# Designing a minibinder for a thioredoxin-like protein

A tryptophan on a helix is the most distinctive residue of this site on a thioredoxin-like fold domain-containing protein from Chloroflexota. Nearby lie a methionine, a leucine-rich loop and a loop carrying a cysteine.

Target sequence: MRIQIVGAGCPACRNLEKDVRTWLAQQQVEAQVERVDDWVEIMTLGLLALPGLLIDGKLVLTGYPPKSKLDKTLHEACGIGTSWNNR

Starting binder, 81 residues: SNIKKEAKELKEKAEKALEEGKAEEVAEEYEKEAEELLEKHAEEKGEEELVKKFKEFMKKMKSPDDKIEMITLAKGHIINN

The predicted pose of the binder on its target:
């Protein structure tokens, strides 16, 4: 699984990366985590809010999400199932 | 001309503004400065299309923090090219 955090080094971008790495460690999931700081690529993707989160090349989140939304997104990406549900 | 040095200074100021939560206060001024530097760089390198894309993109962005972040990335382009 490849995870890309899109953005420079703003506090929100660093916090998102930290939260993703924490989730991976807690779930014992191996993934490649990298930063994407190419402004031309960002404009081409049409990302109007930063940071962006890509999983296996697909944009799944923009902005700094609540931890519950991030957890849900990462859990779905791993294909573990869909039984988590916050009404 | 010292376009690269000016770009480095603006990039550092923009990064500091993000760290300090002052993006809203400075975004308009730094955006104008960034566009001027990008225009000068583009005339030298033939990159006028990139500058047009940047201007249109920045108009669509809503968050001052996100605008400042894009400014820091665009200045990195000038510094490295």
């Amino acid at each position: 699984m490849r995870i890309q955090i899109v953005g420079a080094g703003c506090p929100a971008c660093r916090n998102l990366e930290k939260d993703v790495r924490t989730w991976l460690a807690q779930q014992q999931v191996e993934a490649q985590v990298e930063r994407v700081d190419d402004w031309v690529e960002i404009m081409t993707l049409g990302l109007l809010a930063l940071p962006g989160l890509l999983i296996d090349g697909k944009l799944v989140l923009t902005g700094y999400p609540p931890k519950s939304k991030l957890d849900k997104t990462l859990h779905e990406a791993c294909g573990i199932g869909t039984s988590w549900n916050n009404r | 001309s010292n376009i690269k040095k000016e770009a480095k200074e603006l990039k550092e100021k923009a990064e500091k503004a993000l760290e300090e939560g002052k993006a809203e206060e400075v975004a308009e001024e730094y955006e104008k400065e960034a566009e001027e530097l990008l225009e000068k760089h583009a005339e030298e390198k033939g990159e006028e299309e990139l500058v047009k894309k940047f201007k249109e993109f920045m108009k669509k962005m809503k968050s001052p923090d996100d605008k400042i972040e894009m400014i820091t990335l665009a200045k990195g382009h000038i510094i490295n090219n």

All structures and binding effects described here are computed, and none is measured. Each variant is built on the best design so far and compared with it, and its edits carry forward only where stated. Edited residues belong to the binder, and the residues they touch belong to the target.

## The rim of the site and the target's loops

Problem: Binder Lys53 rests against target Met43, while binder Glu69 touches Gly7, Cys10 and Leu50 and hydrogen-bonds to the Ala8 backbone. What do leucine in place of Lys53 and glutamine in place of Glu69 do to binding?

Solution: Predicted binding holds steady. Leu53 still meets Met43, and Gln69 keeps the Ala8 bond, suggesting that neither charge is essential here.

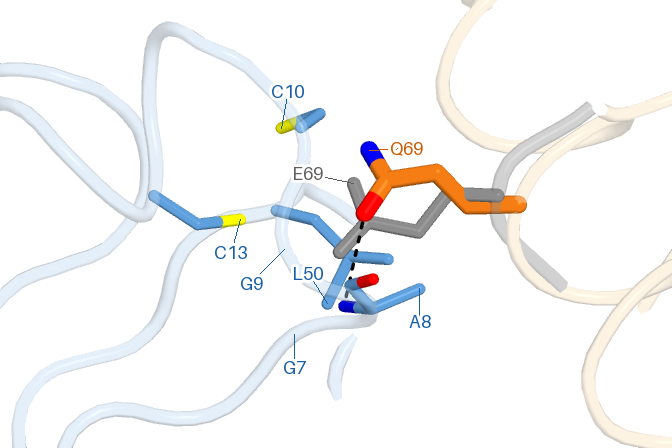
Glutamine (orange) in place of Glu69 (gray), with target residues including Ala8, Cys10 and Leu50 in blue. Each close-up shows one of several predicted models, with close polar atoms joined by dashes; the description keeps to bonds found in a majority of the models.

Problem: Binder Glu19 forms a salt bridge with Arg14, and Glu69 bonds to Ala8. Evaluate lysine in place of Glu19 with isoleucine in place of Glu69: better, worse or equivalent?

Solution: Equivalent, by prediction. Both polar links disappear, while Ile69 touches Cys10 and Leu50. Those links appear dispensable in this design.

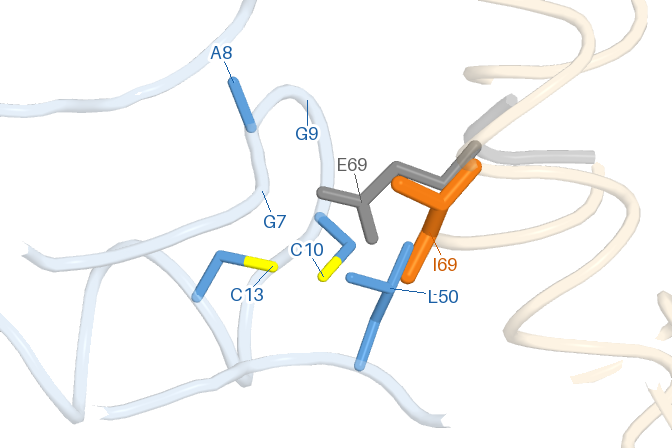
Isoleucine in place of Glu69, near target Ala8, Cys10 and Leu50.

Problem: Binder Phe57 covers Met43 and Gly46 through Leu48, Met61 touches Leu48, and His77 touches Trp39. Do arginine in place of Phe57, isoleucine in place of Met61 and tyrosine in place of His77 make a better binder?

Solution: No, it is predicted to be poorer. Its placement on the target is uncertain, so contacts cannot show which edit is responsible.

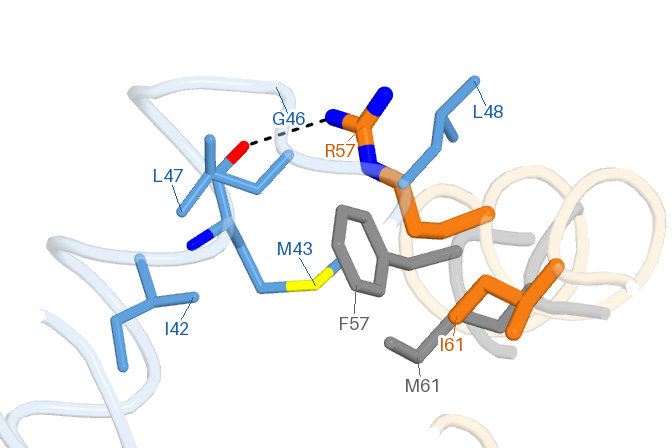
Arginine in place of Phe57 and isoleucine in place of Met61, near target Met43 and Leu48.

Problem: Binder Met61 touches Leu48, and Asp66 meets Ala49 and hydrogen-bonds to the target's Leu50 backbone. With leucine in place of Met61 and asparagine in place of Asp66, is the binder less sticky?

Solution: No, it is modelled as about equally sticky. Leu61 only grazes the loop, but Asn66 keeps the backbone bond, which apparently needs no negative charge.

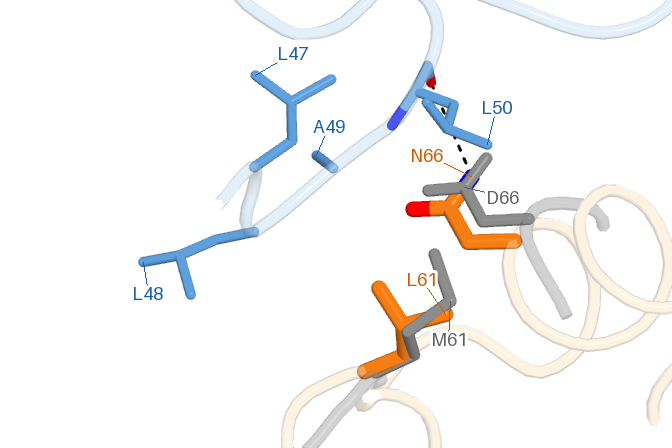
Leucine in place of Met61 and asparagine in place of Asp66, beside target Leu47 through Leu50.

## Around the target's Trp39 and Met43

Problem: Binder Leu38 lies against Trp39, and Asp66 bonds to target Leu50. Is a variant with lysine in place of Leu38 and tyrosine in place of Asp66 predicted to be better?

Solution: No, it is predicted to be worse, and no reliable bound arrangement emerges. Charge beside the tryptophan or bulk against the loop could be responsible.

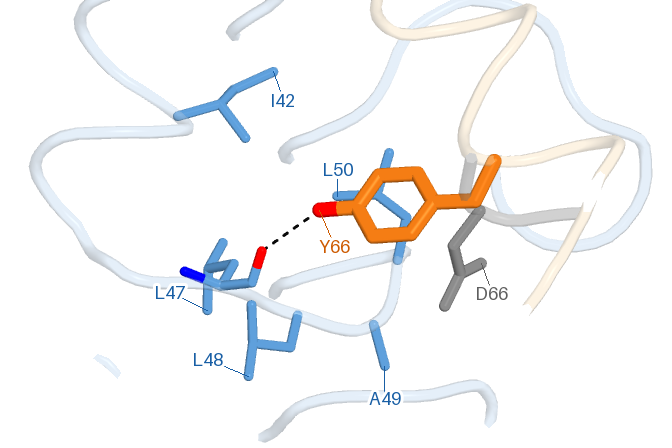
Tyrosine in place of Asp66, near target Ala49 and Leu50.

Problem: Binder Glu19 pairs with Arg14, Lys53 touches Met43, and Ala74 touches Trp39. Do aspartate in place of Glu19, arginine in place of Lys53 and glutamate in place of Ala74 enhance binding?

Solution: No, they greatly reduce predicted binding. The complex is too uncertain to read, though a carboxylate may be ill suited to alanine's spot against the tryptophan ring.

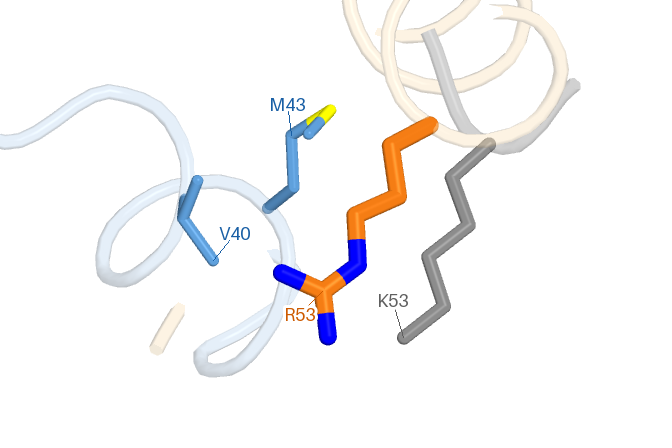
Arginine in place of Lys53, laid onto the earlier design's pose near target Val40 and Met43.

Problem: Binder Phe54 touches Trp39 and Met43, Phe57 spans Met43 and the leucine-rich loop, and Asp66 bonds to target Leu50. What do histidine in place of Phe54, asparagine in place of Phe57 and serine in place of Asp66 do to binding?

Solution: They strengthen predicted binding, and all carry forward. His54 keeps the ring's contacts and adds a hydrogen bond to Trp39, Asn57 brushes Met43, and Ser66 retains the backbone bond. The added bond may help, but no edit is isolated.

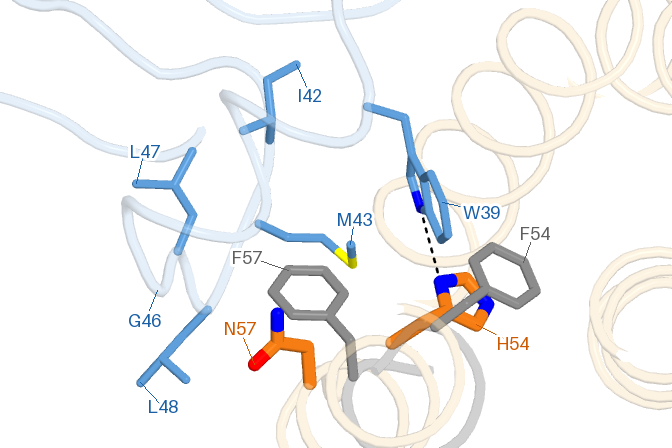
Histidine in place of Phe54 and asparagine in place of Phe57, near target Trp39 and Met43.

## The target's exposed backbone

Problem: In this new background, binder Lys53 still touches Met43 and Glu69 bonds to Ala8. Evaluate leucine in place of Lys53 with glutamine in place of Glu69: better, worse or equivalent?

Solution: Better, by prediction, and both are kept. Leu53 meets Met43, Gln69 bonds to the backbone of target Leu50 instead of Ala8, and binder Asn57 gains a bond to the Met43 backbone. This pair was neutral earlier, so its value seems to depend on its neighbours.

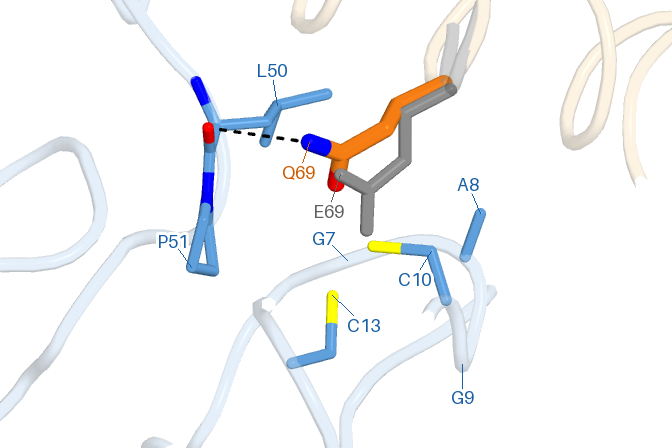
Glutamine in place of Glu69, near target Ala8, Cys10 and Leu50.

Problem: Binder His41, Asp65 and Asn81 make no lasting contact with the target. Do phenylalanine in place of His41, glutamate in place of Asp65 and serine in place of Asn81 improve on the best design so far?

Solution: Yes, this is the better predicted binder, and all are kept. Only Glu65 reaches the target, grazing Ala12, while binder Gln69 now bonds to both Ala8 and Leu50. The benefit may be indirect.

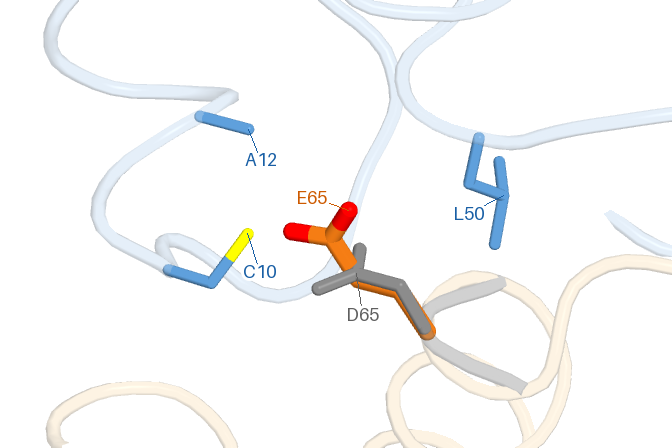
Glutamate in place of Asp65, near target Cys10 and Ala12.

Problem: Binder Asn57 and Ser66 bond to the backbones of target Met43 and Leu50, respectively. With methionine in place of Asn57 and aspartate in place of Ser66, is the binder less sticky?

Solution: Yes, far less sticky in the model. Met57 touches Met43 and Gly46, and Asp66 touches Ala49, but both bonds vanish, as does binder Gln69's bond to Leu50. Packing probably cannot replace them.

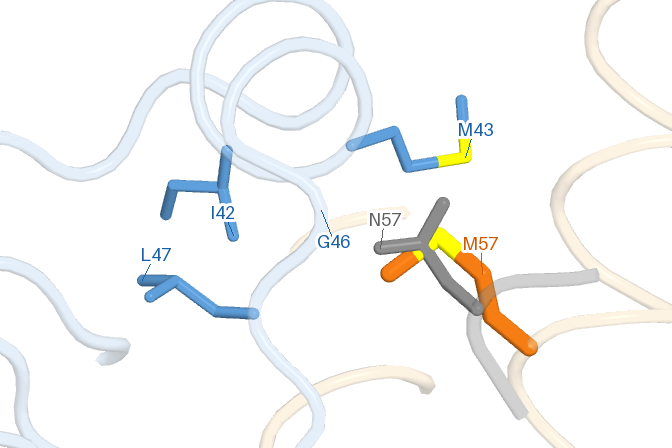
Methionine in place of Asn57, near target Met43 and Gly46.

## The binder's fourth helix and its neighbours

Problem: Binder Met70 touches Met43, and Ala74 sits against Trp39. Is a variant with valine in place of Met70 and glutamine in place of Ala74 predicted to be better?

Solution: No, it is predicted to be far worse. Val70 only skims target Trp39 and Leu50. Gln74 touches Trp39, but binder His54 loses its bond there. Valine may be too short, or glutamine may crowd the tryptophan.

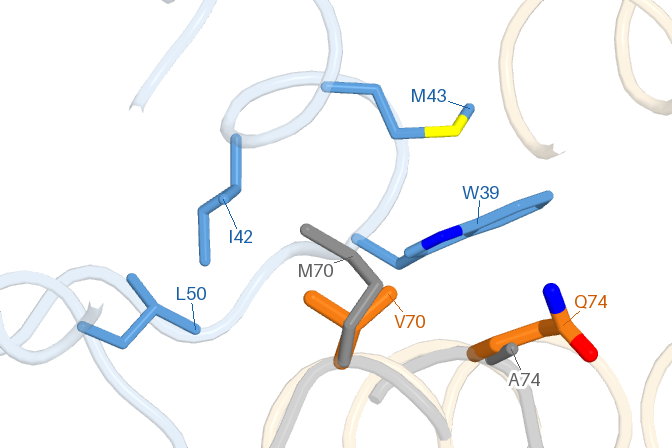
Valine in place of Met70 and glutamine in place of Ala74, near target Trp39 and Met43.

Problem: Binder Leu73 nestles among Gly7, Ala8, Asp37, Trp39 and Ile42, and His77 touches Trp39. Do phenylalanine in place of Leu73 and isoleucine in place of His77 enhance binding?

Solution: No, predicted binding falls sharply, leaving no dependable picture of the complex. Both newcomers are hydrophobic, so shape may matter more here than greasiness.

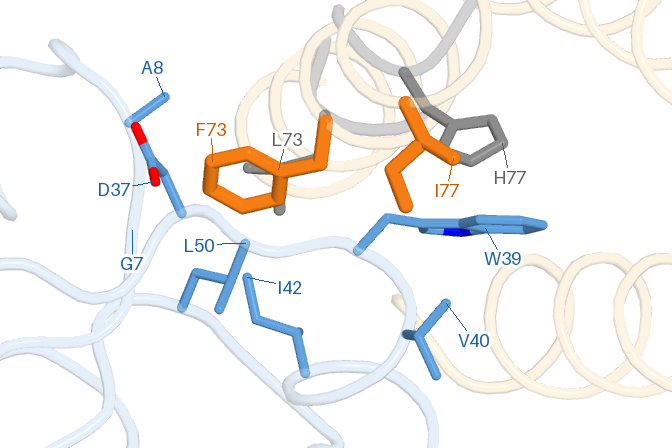
Phenylalanine in place of Leu73 and isoleucine in place of His77, near target Ala8 and Trp39.

Problem: Binder Leu53 touches Met43, Ser66 bonds to target Leu50, and Gln69 bonds to Ala8 and Leu50. What do isoleucine in place of Leu53, leucine in place of Ser66 and tryptophan in place of Gln69 do to binding?

Solution: They greatly weaken predicted binding. Ile53 keeps Met43, Leu66 spreads along the leucine-rich loop, and Trp69 reaches Val6 and Ile42. However, those backbone bonds and binder Glu19's salt bridge are lost. Covering backbone groups without supplying polar partners is a plausible cost.

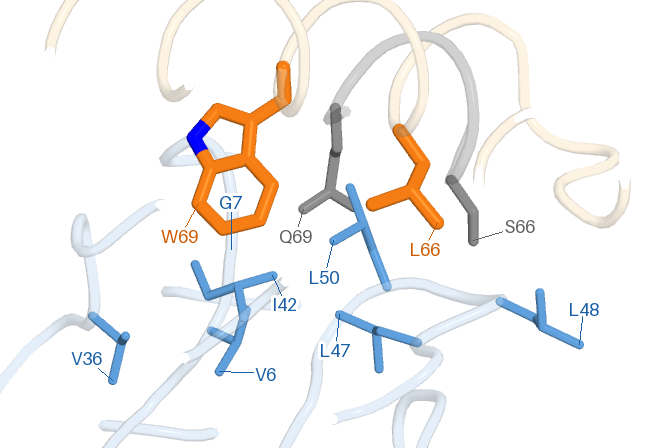
Leucine in place of Ser66 and tryptophan in place of Gln69, near target Val6, Ile42 and Leu50.

Problem: Binder Gln69 bonds to both target loops, and Ala74 touches Trp39. Evaluate valine in place of Gln69 with tyrosine in place of Ala74: better, worse or equivalent?

Solution: Far worse, by prediction. Val69 touches Cys10 and Leu50 without hydrogen bonds, Tyr74 meets Trp39, and binder Met70 shifts from Met43 to Leu50. Lost bonds and added bulk may both contribute.

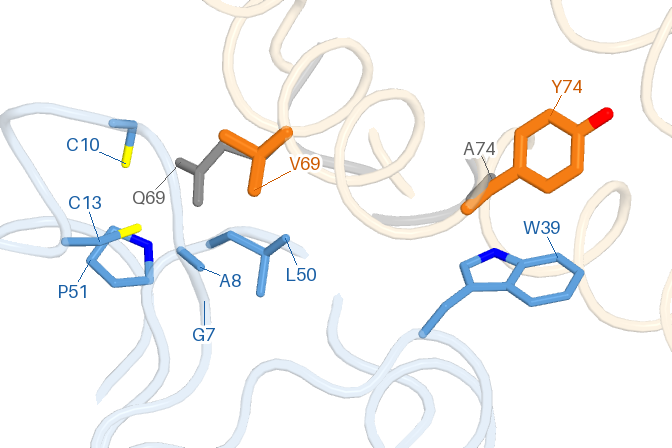
Valine in place of Gln69 and tyrosine in place of Ala74, near target Cys10, Trp39 and Leu50.

Problem: Binder Leu53 touches Met43, His54 bonds to Trp39, and Gln69 bonds to both loops. Do lysine in place of Leu53, phenylalanine in place of His54 and glutamate in place of Gln69 make a better binder?

Solution: No, it is predicted to be much poorer. The restored starting residues all touch the target, but the hydrogen bonds from binder positions 54, 57 and 69 disappear. Unlike glutamine, charged glutamate cannot donate a hydrogen bond, which may explain part of the loss.

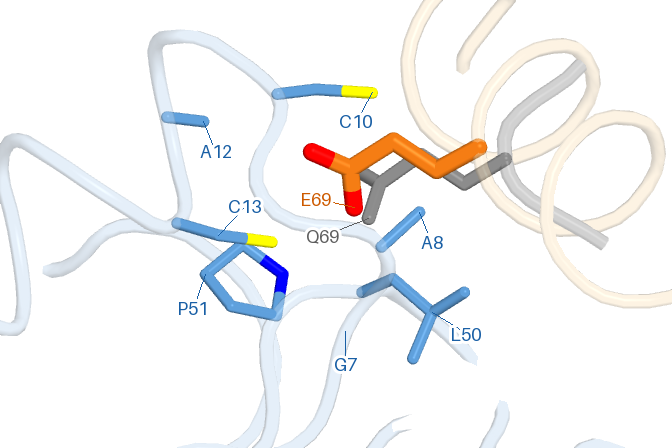
Glutamate in place of Gln69, near target Ala8, Cys10 and Leu50.

Problem: Binder Gln69 links target Ala8 and Leu50, while Leu73 lies between Ala8 and Trp39. With isoleucine in place of Gln69 and phenylalanine in place of Leu73, is the binder less sticky?

Solution: Yes, it is modelled as less sticky. Ile69 touches only Leu50, and Phe73 misses Ala8. Isoleucine was tolerated earlier, but it now removes a bridge between loops, a possible reason for the difference.

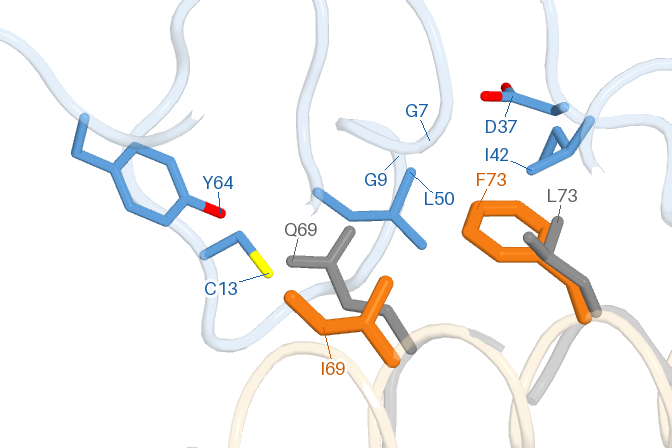
Isoleucine in place of Gln69 and phenylalanine in place of Leu73, near target Asp37, Ile42 and Leu50.

## The binder's second helix and the contact face

Problem: Binder Ala27 and Tyr30 have no stable target contacts. Is a variant with leucine in place of Ala27 and leucine in place of Tyr30 predicted to be better?

Solution: Yes, it is predicted to be better, and both carry forward. Neither leucine engages the target, so contacts do not explain the gain. Improved packing within the binder is one possibility.

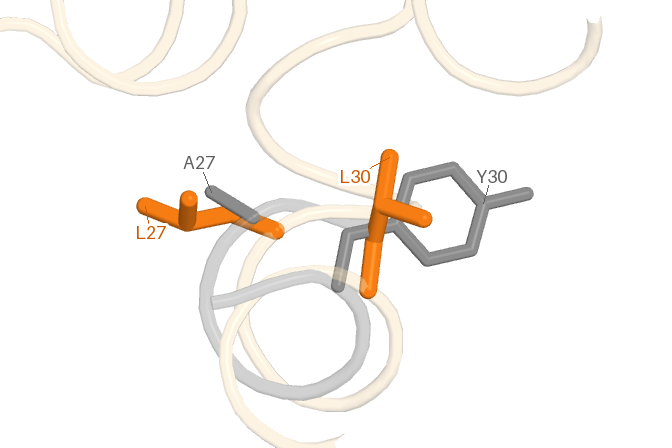
Leucine in place of both Ala27 and Tyr30, with no target residue close enough to draw.

Problem: Binder Lys32 has no regular target partner, His54 bonds to Trp39, and Gln69 bonds to both loops. Do glutamate in place of Lys32, phenylalanine in place of His54 and glutamate in place of Gln69 enhance binding?

Solution: No, they greatly reduce predicted binding. Phe54 and Glu69 preserve the packing and the Ala8 bond, but the bonds to target Trp39 and Leu50 go. This again suggests that those bonds matter, although Glu32 could contribute.

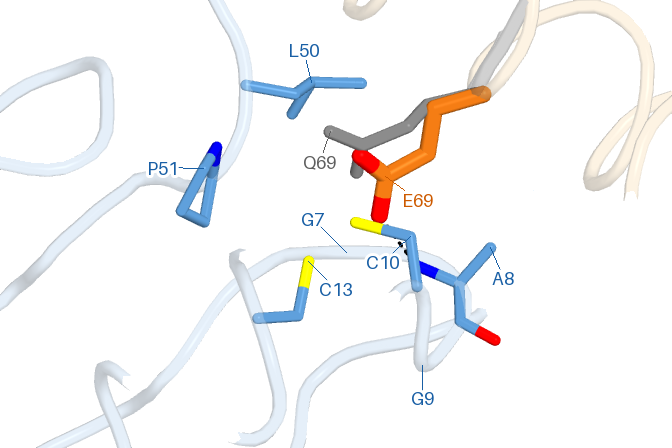
Glutamate in place of Gln69, beside target Ala8, Cys10 and Leu50.

Problem: Binder Met61 touches target Leu47, Leu48 and Leu50, and Ser66 bonds to that loop's backbone. What do isoleucine in place of Met61 and arginine in place of Ser66 do to binding?

Solution: They weaken predicted binding severely, and the binder's position becomes uncertain. Branched isoleucine or long, charged arginine may fit the loop poorly.

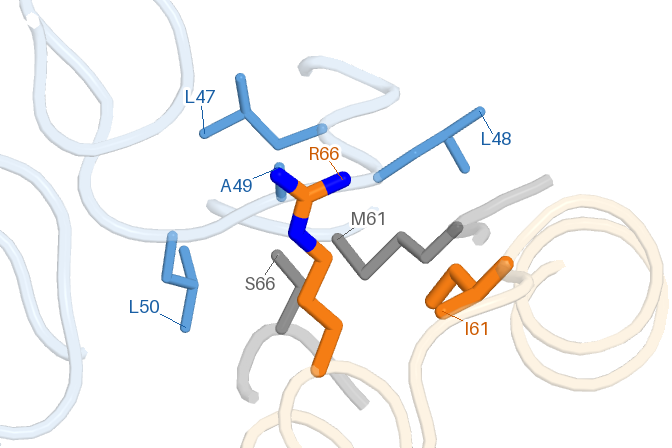
Isoleucine in place of Met61 and arginine in place of Ser66, beside target Leu47 through Leu50.

## The whole interface

The best design overall is the variant that introduces Leu27 and Leu30. It also carries Phe41, Leu53, His54, Asn57, Glu65, Ser66, Gln69 and Ser81. It is predicted to bind far better than the start, with a confidently modelled interface.

Final sequence: SNIKKEAKELKEKAEKALEEGKAEEVLEELEKEAEELLEKFAEEKGEEELVKLHKENMKKMKSPESKIQMITLAKGHIINS

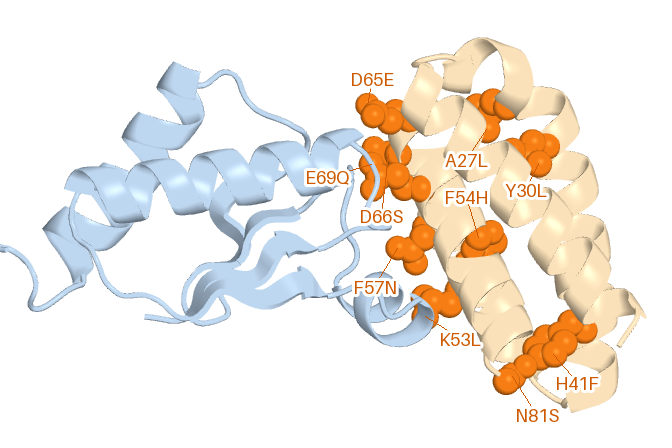
The final complex, with the target pale blue, the binder pale orange and side chains that differ from the start as orange spheres.

The predictions favor close packing around target Trp39 and Met43, supplied by the binder's nonpolar Leu38, Leu50, Leu53, Met70 and Leu73, a small Ala74 and the ring of His77. Flexible binder Met61 covers the leucine-rich loop, and binder Glu19 pairs with target Arg14, though that bridge seems dispensable in the starting design.

Within this packing they favor neutral hydrogen-bonding side chains on the binder: His54 for target Trp39, Asn57 for the Met43 backbone, compact Ser66 for the Leu50 backbone, and Gln69 bridging Ala8 and Leu50. Away from the target, they favor leucines at binder positions 27 and 30.

They disfavor variants with bulky residues at binder position 66, larger residues at 74, phenylalanine at 73, or branched replacements for the methionines at 61 and 70, as well as those that trade the assembled hydrogen bonds for hydrophobic contact. Because every variant combines edits, each single-position preference remains an inference.